# Editing a nanobody against holo-[acyl-carrier-protein] synthase

The target is holo-[acyl-carrier-protein] synthase from Rhizobiaceae: MIVGIGADLIEVERIADALAHRGDRFVARFCTDAEQLATPALAPASYYATVFAVKEAVLKALGTGISRWVSWHDINISVGPIKICIELEGGAKRRLSKLGGGEIHCCIGGSKAYVQAFVLIEQAPFSRIVQAR

The starting nanobody, numbered sequentially along its chain: QVQLQESGGGLVQAGGSLRLSCAASGSILSINVMGWYRQAPGKQRELVAAIATGGMAIYANSVKGRFTISRDNAANTVYLQMNSLKPEDTAVYYCNVVNILSPSKLIQYWGQGTQVTVSS

Structure prediction before any mutation:
Amino acid sequence: MIVGIGADLIEVERIADALAHRGDRFVARFCTDAEQLATPALAPASYYATVFAVKEAVLKALGTGISRWVSWHDINISVGPIKICIELEGGAKRRLSKLGGGEIHCCIGGSKAYVQAFVLIEQAPFSRIVQAR
Amino acid sequence: QVQLQESGGGLVQAGGSLRLSCAASGSILSINVMGWYRQAPGKQRELVAAIATGGMAIYANSVKGRFTISRDNAANTVYLQMNSLKPEDTAVYYCNVVNILSPSKLIQYWGQGTQVTVSS
Repeated sequence: MIVGIGADLIEVERIADALAHRGDRFVARFCTDAEQLATPALAPASYYATVFAVKEAVLKALGTGISRWVSWHDINISVGPIKICIELEGGAKRRLSKLGGGEIHCCIGGSKAYVQAFVLIEQAPFSRIVQAR
Repeated sequence: QVQLQESGGGLVQAGGSLRLSCAASGSILSINVMGWYRQAPGKQRELVAAIATGGMAIYANSVKGRFTISRDNAANTVYLQMNSLKPEDTAVYYCNVVNILSPSKLIQYWGQGTQVTVSS
């Protein structure tokens, strides 16, 4: 069963403009320290667009937005060569548990100009494991 | 409100291919997710693949690279191309549609399932 769905689309130029104007202050608003340390030497705007889009899609899938007990920094994104890893902590993790959520699935799409993120939260299988016994 | 009809299941030898189809009818919202789940005997139902209206797709790790999900929005039909089939892919495959009414309101519909059996 699906307990959460979220999607986001971000223009890379919008991120590039924010980086040019505001620099590290812009990034610190939505990135963890680990995400900032992982910034690639080439195409940093595309990397930050990916982090932004995935976090927005996760927040939508959790159904709460940013303003309550869930912040950008509760979500940790690792961008690998073939896989996006999502780890939740704090308020985001508590919200995932409240939804009965288990695995968080993610995919990324787009072009040179934009990044799309699609997130799906699958229900944890706890009750069915108990019944099978 | 939404009715789902799966087809394309059957018996196939390991290494073979099958293509599943699911036609959806009724009140399908413009923002939706179509997908496939499977359930093997004595196991929990698990996600196989899902695809959004815009064409973005998610796959379970166990099927990535072997299975391809696609959709025809005009026909409200979702497909699962299954290549390089293994005995562990043996299961009942269920079609799923999720209508997204709001960020906090998802309505899910399930098909009756189609059997896929992969022999050694």

Nothing here is measured in the lab; all structures and effects on binding are a model's predictions.

## Round 1: I58E and L106H

We begin with I58E in CDR2 and L106H in CDR3, a pair computed to be strongly unfavorable. In the starting design, our baseline, I58 lies against the target's H105, C106, C107 and F118, while L106 covers target G4 and I5. The variant cannot be placed reliably, perhaps because these largely nonpolar patches offer polar groups little in exchange for lost water.

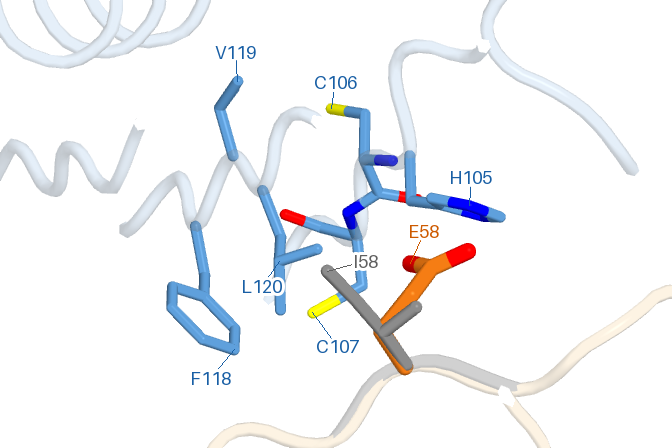
I58E overlaid on the baseline pose near target H105, C107 and F118, with the old side chain gray, the new one orange and target residues blue. Each close-up shows one of several predicted models, with close polar atoms joined by dashes; a bond that most other predictions lack is treated as absent in the text.

## Round 2: I58V and S104Q

Pairing I58V with S104Q in CDR3 is computed to be favorable. The smaller valine stays hydrophobic, keeps the target's H105, C106 and F118, and trades C107 for L120. S104 has no lasting partner, whereas the longer glutamine reaches target G63. Either could help, and both enter the baseline.

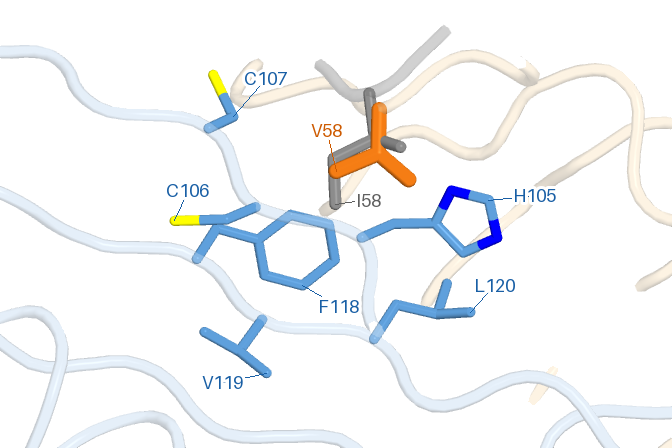
I58V beside target H105, C106, F118 and L120.

## Round 3: V33L and L106M

V33L in CDR1, together with L106M, is computed to be unfavorable. Position 33 keeps the target's F118 but swaps I5 for L120, and position 106 slides from target I2, G4 and I5 to I2 and V3. Both let go of I5, which suggests that shape matters as well as hydrophobicity. The baseline stands.

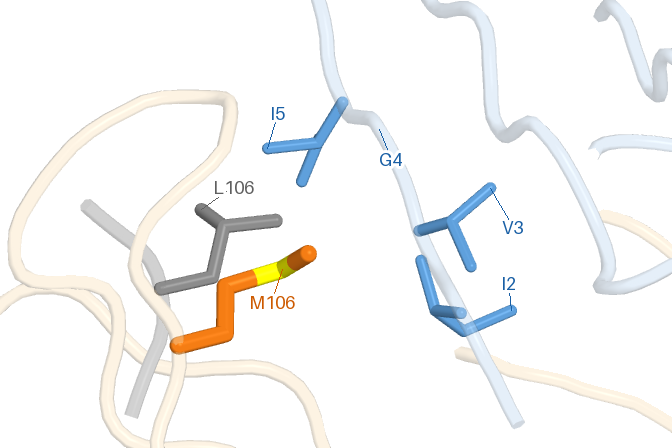
L106M beside target I2, V3, G4 and I5.

## Round 4: M56D and Q108D

Next come M56D in CDR2 and Q108D in CDR3, computed to be highly unfavorable. M56 spreads across the target's C107 to G109 and Q116 to F118, and Q108 hydrogen-bonds to the backbone of target I2. The variant docks differently, with D56 at target I2 and D108 bonded to target Y114. Short, charged side chains seem poor substitutes, and we keep neither.

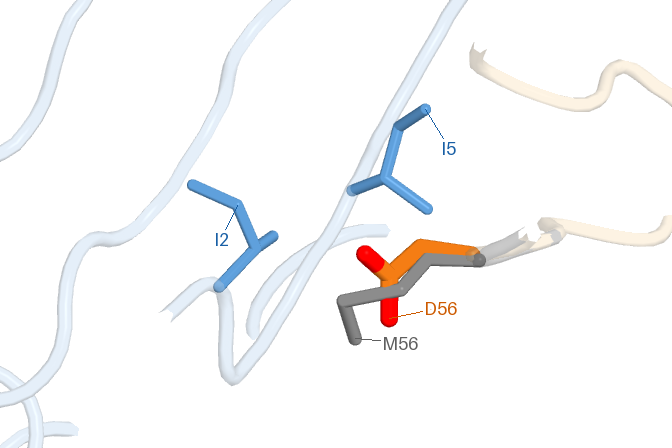
M56D near target I2 and I5, with the old binder overlaid on the new pose.

## Round 5: A52N and P103H

With A52N in CDR2 and P103H in CDR3, the change is computed to be favorable. Asparagine rests on the target's F118, just as alanine does. Histidine makes fuller contact with target K60, a helix residue that proline only grazes. That is the visible gain, though the edits are not tested apart. Both carry forward.

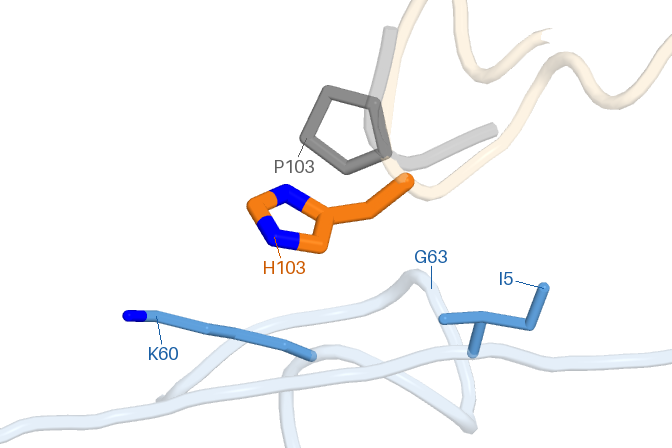
P103H near target I5, K60 and G63.

## Round 6: A57L and L106I

Combining A57L in CDR2 with L106I is computed to be very unfavorable. A57 only brushes the target's C107 and F118, and leucine still only brushes C107. Isoleucine at 106 leaves target G4 and I5 for I2, possibly because it branches closer to the backbone than leucine. We drop both.

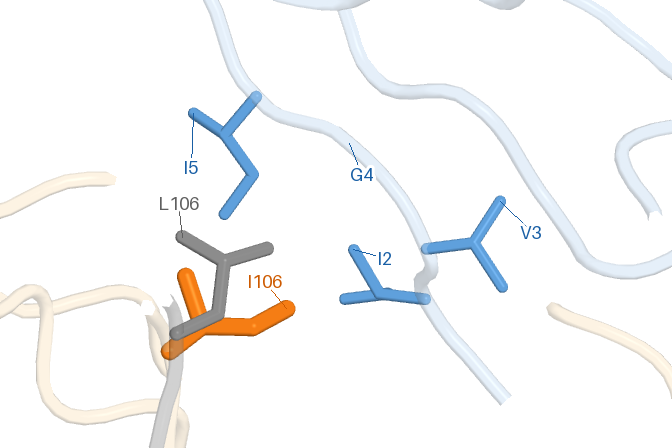
L106I beside target I2, V3, G4 and I5.

## Round 7: V33D and A50E

V33D plus A50E in CDR2 is computed to be sharply unfavorable. In the baseline, V33 sits on the target's I5 and F118, and A50 skims its F118 and L120. No dependable pose emerges for the variant. Burying carboxylates against those oily side chains is probably costly, and the baseline stays.

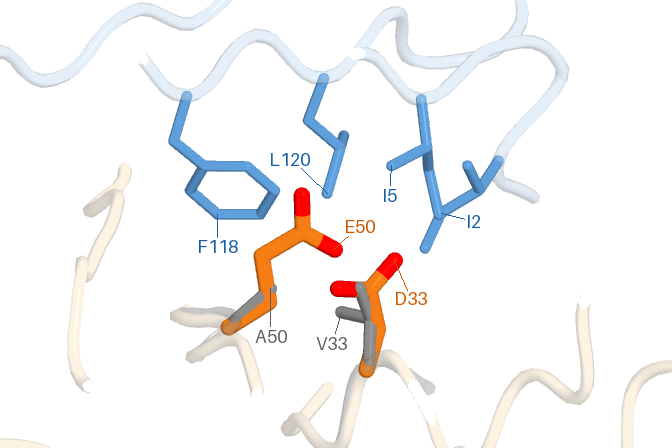
V33D and A50E overlaid on the baseline pose near target I5, F118 and L120.

## Round 8: Q104S and Q108V

Now take Q104S and Q108V, together computed to be strongly unfavorable. The baseline glutamines hydrogen-bond to the target's backbone, Q104 at G63 and Q108 at I2. Serine is much shorter, and valine's side chain cannot form such a bond. Losing these anchors may explain why the variant's placement is uncertain. Both glutamines stay.

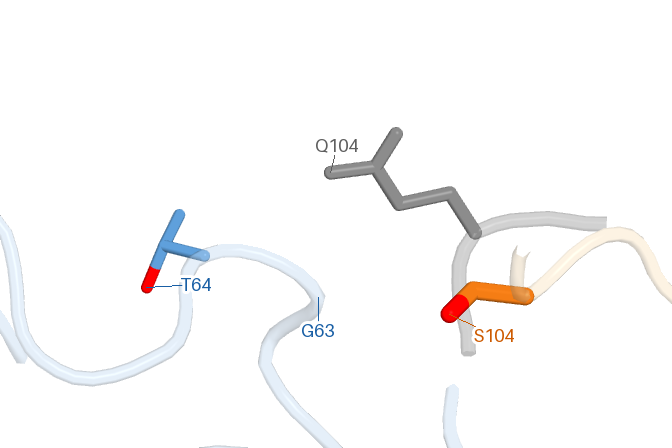
Q104S overlaid on the baseline pose near target G63 and T64.

## Round 9: V33L and N52Y

V33L returns with N52Y, and the result is computed to be unfavorable. L33 again exchanges the target's I5 for L120, while tyrosine, like asparagine, meets only target F118. CDR3 also adjusts: H103 gains a backbone-to-backbone hydrogen bond with target I5, and Q104 moves its bond from target G63 to A61. These apparently do not compensate, so neither edit is kept.

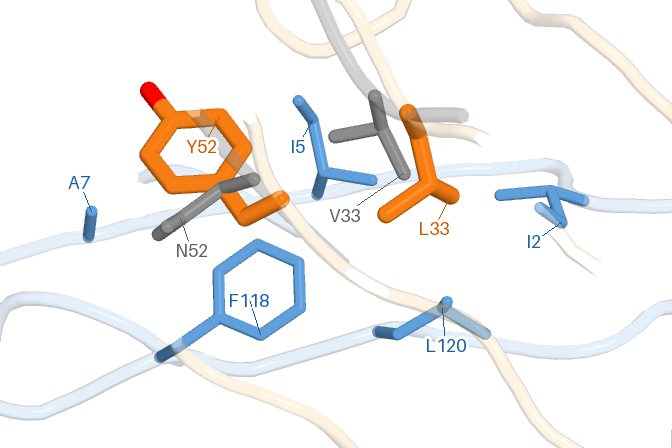
V33L and N52Y near target I5, F118 and L120.

## Round 10: Q104Y and L106N

The pair Q104Y and L106N is computed to be markedly unfavorable. Tyrosine touches the target's K60 and G63 but lacks glutamine's hydrogen bond, and the binder's H103 loses K60. Polar N106 gives up target G4 and I5 without finding a stable partner. Binder K64 also approaches target K83, a possible repulsion. We discard the pair.

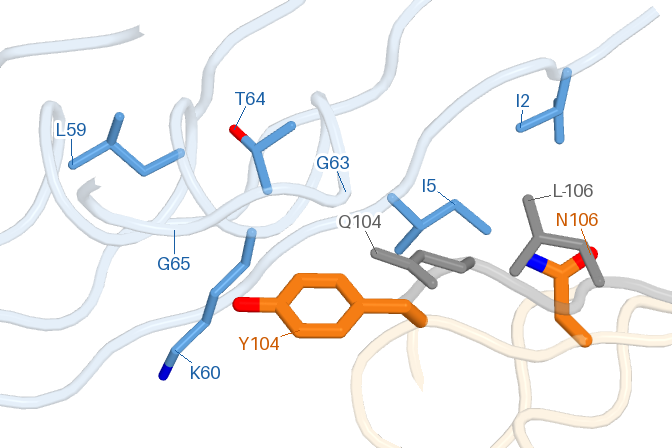
Q104Y and L106N near target I5, K60 and G63.

## Round 11: A50M and M56R

In CDR2, A50M with M56R is computed to be very unfavorable. A50 sits at the edge of the target's F118 and L120, where methionine may be too large. Arginine would put a charge on the strand surface M56 covers, including target C107, I108 and F118. Without a trustworthy pose, these remain guesses. The baseline holds.

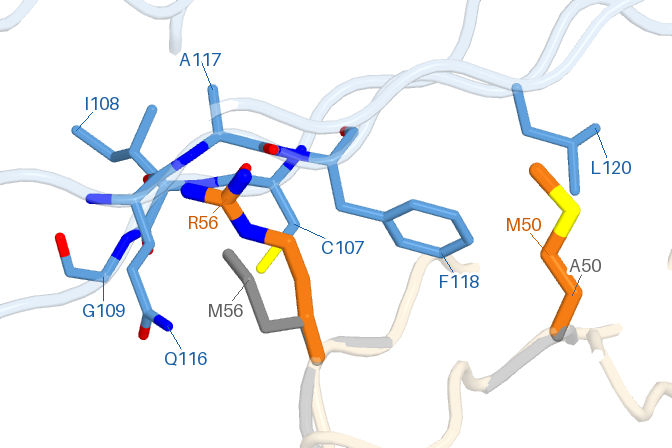
A50M and M56R overlaid on the baseline pose near target C107, I108, F118 and L120.

## Round 12: I100L and Q108N

The CDR3 edits I100L and Q108N are computed to be favorable. Position 100 loosens its contact with the target's I5. The shorter amide at 108 retains the backbone hydrogen bond to target I2 and now leans on M1. Nearby, binder V98 gains target I2 and L106 gains V3.

There are losses too: binder Q44 leaves target P125, H103 leaves target K60, and L47 loses its backbone bond to target E122. A closer fit along the target's N-terminus may outweigh them. Both edits join the baseline.

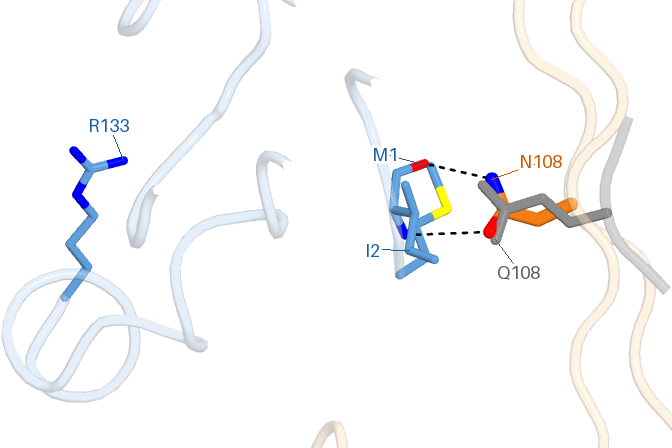
Q108N beside target M1 and I2.

## Round 13: N52W and A57Y

Bringing in N52W and A57Y is computed to be highly unfavorable. Tryptophan extends beyond the target's F118 to I5 and A7, while tyrosine merely grazes target C107. Meanwhile, binder V58 loses target C106 and L120. The extra bulk may lift this part of CDR2 off the strands, and we keep neither edit.

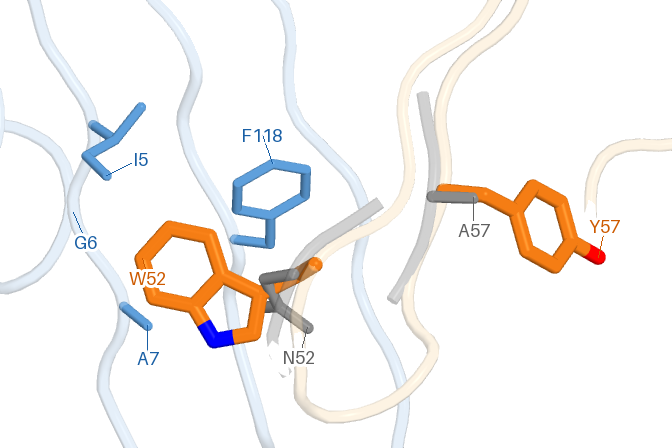
N52W and A57Y with target I5, A7 and F118.

## Round 14: M56I and N108Q

Together, M56I and N108Q are computed to be strongly unfavorable. Isoleucine holds the target's C107 and F118 but loses I108, Q116 and A117, suggesting that methionine's reach matters. Q108 still bonds to the target's backbone but leans on I2 instead of M1. Binder L47 trades packing against target E122 for a backbone bond. The baseline is unchanged.

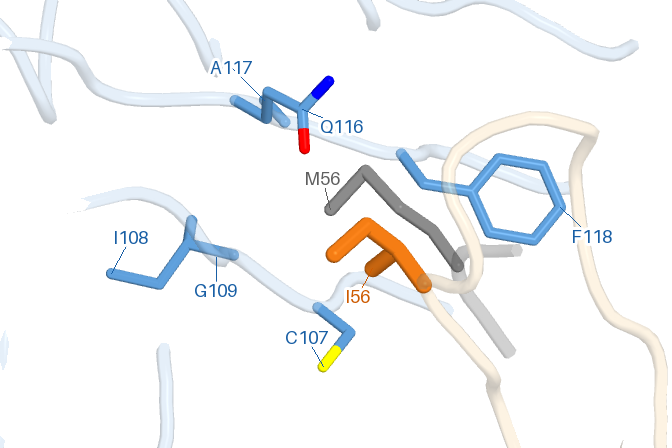
M56I beside target C107, I108, Q116, A117 and F118.

## Round 15: V33P and L100F

For V33P with L100F, the effect is computed to be sharply unfavorable. Proline retains the target's I5 and F118, and phenylalanine meets I5 more fully than leucine does. Yet the pose shifts, with binder Q104 losing target G63 and L106 losing target I5. A constrained backbone or a bulky ring could be responsible. Neither carries forward.

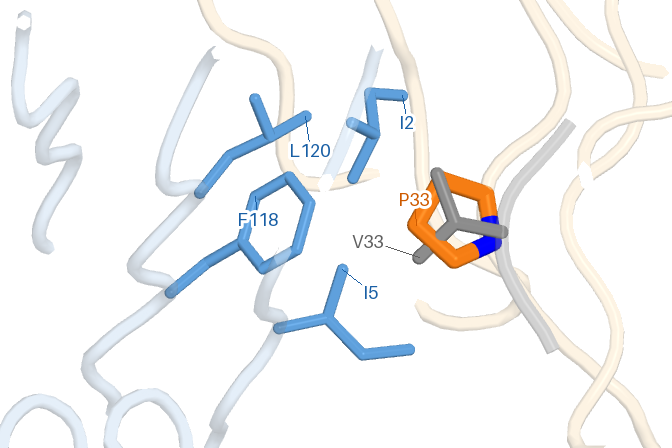
V33P near target I5, F118 and L120.

## Round 16: V58H and N96L

V58H, joined by N96L at the base of CDR3, is computed to be unfavorable. Histidine hydrogen-bonds to the target's H105 and keeps L120, but gives up C106 and F118. Position 96 only skims target I2 either way. Binder L47 loses target H105, while V33 gains target L120 and N108 gains target I2. The new bond may not repay the lost packing, and we retain the baseline.

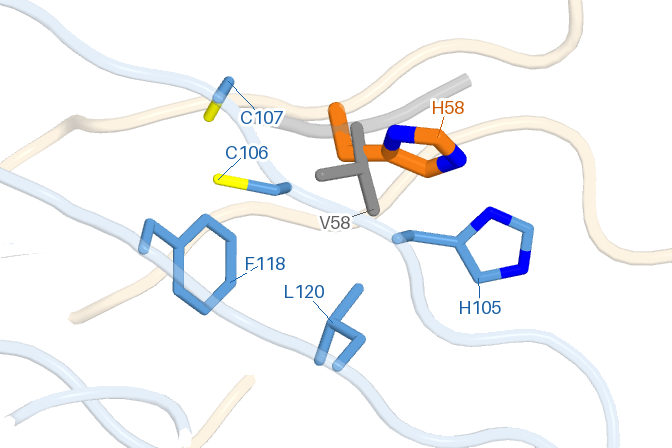
V58H beside target H105, C106, F118 and L120.

## Round 17: N96R and V98S

In CDR3, N96R and V98S are computed to be very unfavorable. Both positions face the target's I2, N96 lightly and V98 in full contact. The variant has no convincing placement, plausibly because a charge and a hydroxyl make poor neighbors for isoleucine. We set both aside.

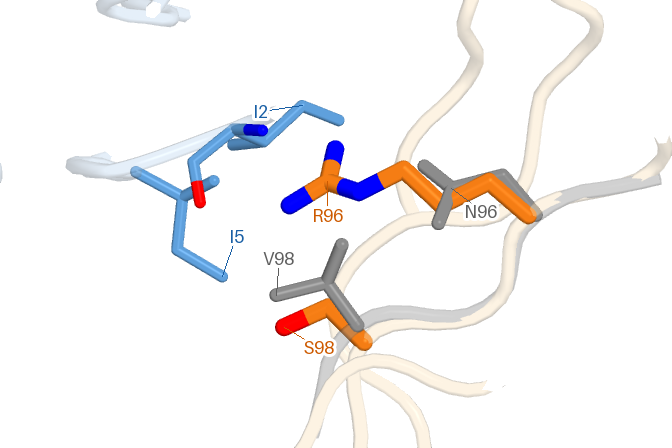
N96R and V98S overlaid on the baseline pose near target I2 and I5.

## Round 18: M56I and L106I

M56I combined with L106I is computed to be strongly unfavorable. The pose shifts and the positions roughly exchange territory: I56 lands on the target's G4 and I5, and I106 on its C107 to G109 and F118. Binder L47, V98 and N108 lose target E122, I2 and M1, respectively. The original side chains may help fix the orientation, and both stay.

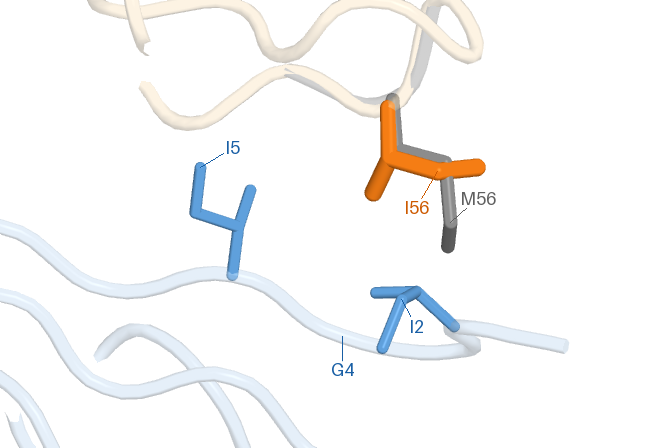
M56I near target G4 and I5, with the old binder overlaid on the new pose.

## What this target wants from a binder

The best design is the baseline from round 12, carrying A52N, I58V, I100L, P103H, S104Q and Q108N. It is computed to be much more favorable than the start, with a confidently modelled interface.

Its sequence is: QVQLQESGGGLVQAGGSLRLSCAASGSILSINVMGWYRQAPGKQRELVAAINTGGMAVYANSVKGRFTISRDNAANTVYLQMNSLKPEDTAVYYCNVVNLLSHQKLINYWGQGTQVTVSS

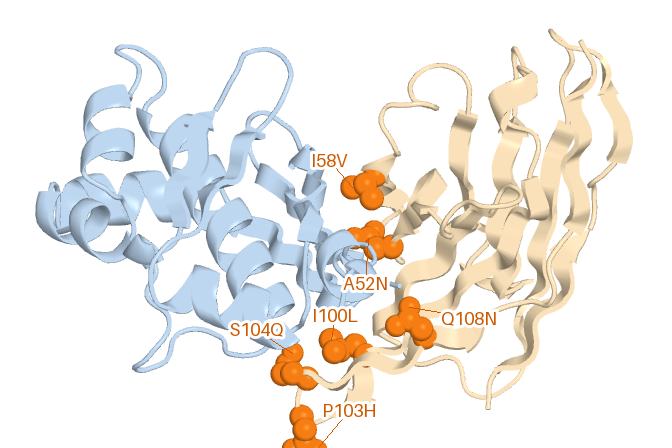
The final complex, with the target pale blue, the binder pale orange and side chains that differ from the start as orange spheres.

The predictions favor well-fitted hydrophobic side chains over the target's strands. On the binder, that means a long, flexible M56 across target C107, I108 and Q116 to F118, a compact V58 against target H105, C106, F118 and L120, and V33 bridging target I5 and F118. Along the target's N-terminus, they favor leucine at binder position 106, spanning I2 to I5, and valine at 98, against I2. Framework residues complete the surface, with Y37 and W110 at the target's N-terminus and L47 against its H105 and E122.

At the edges, the predictions favor neutral amides: binder Q104 reaching target G63, and N108 bonding to the backbone of target I2.

Because every edit comes paired, individual preferences remain inferences. Still, the predictions argue against charges facing the hydrophobic strands, large side chains at binder positions 50, 52 and 57, and even conservative swaps at 33, 56 and 106 that surrender existing contacts.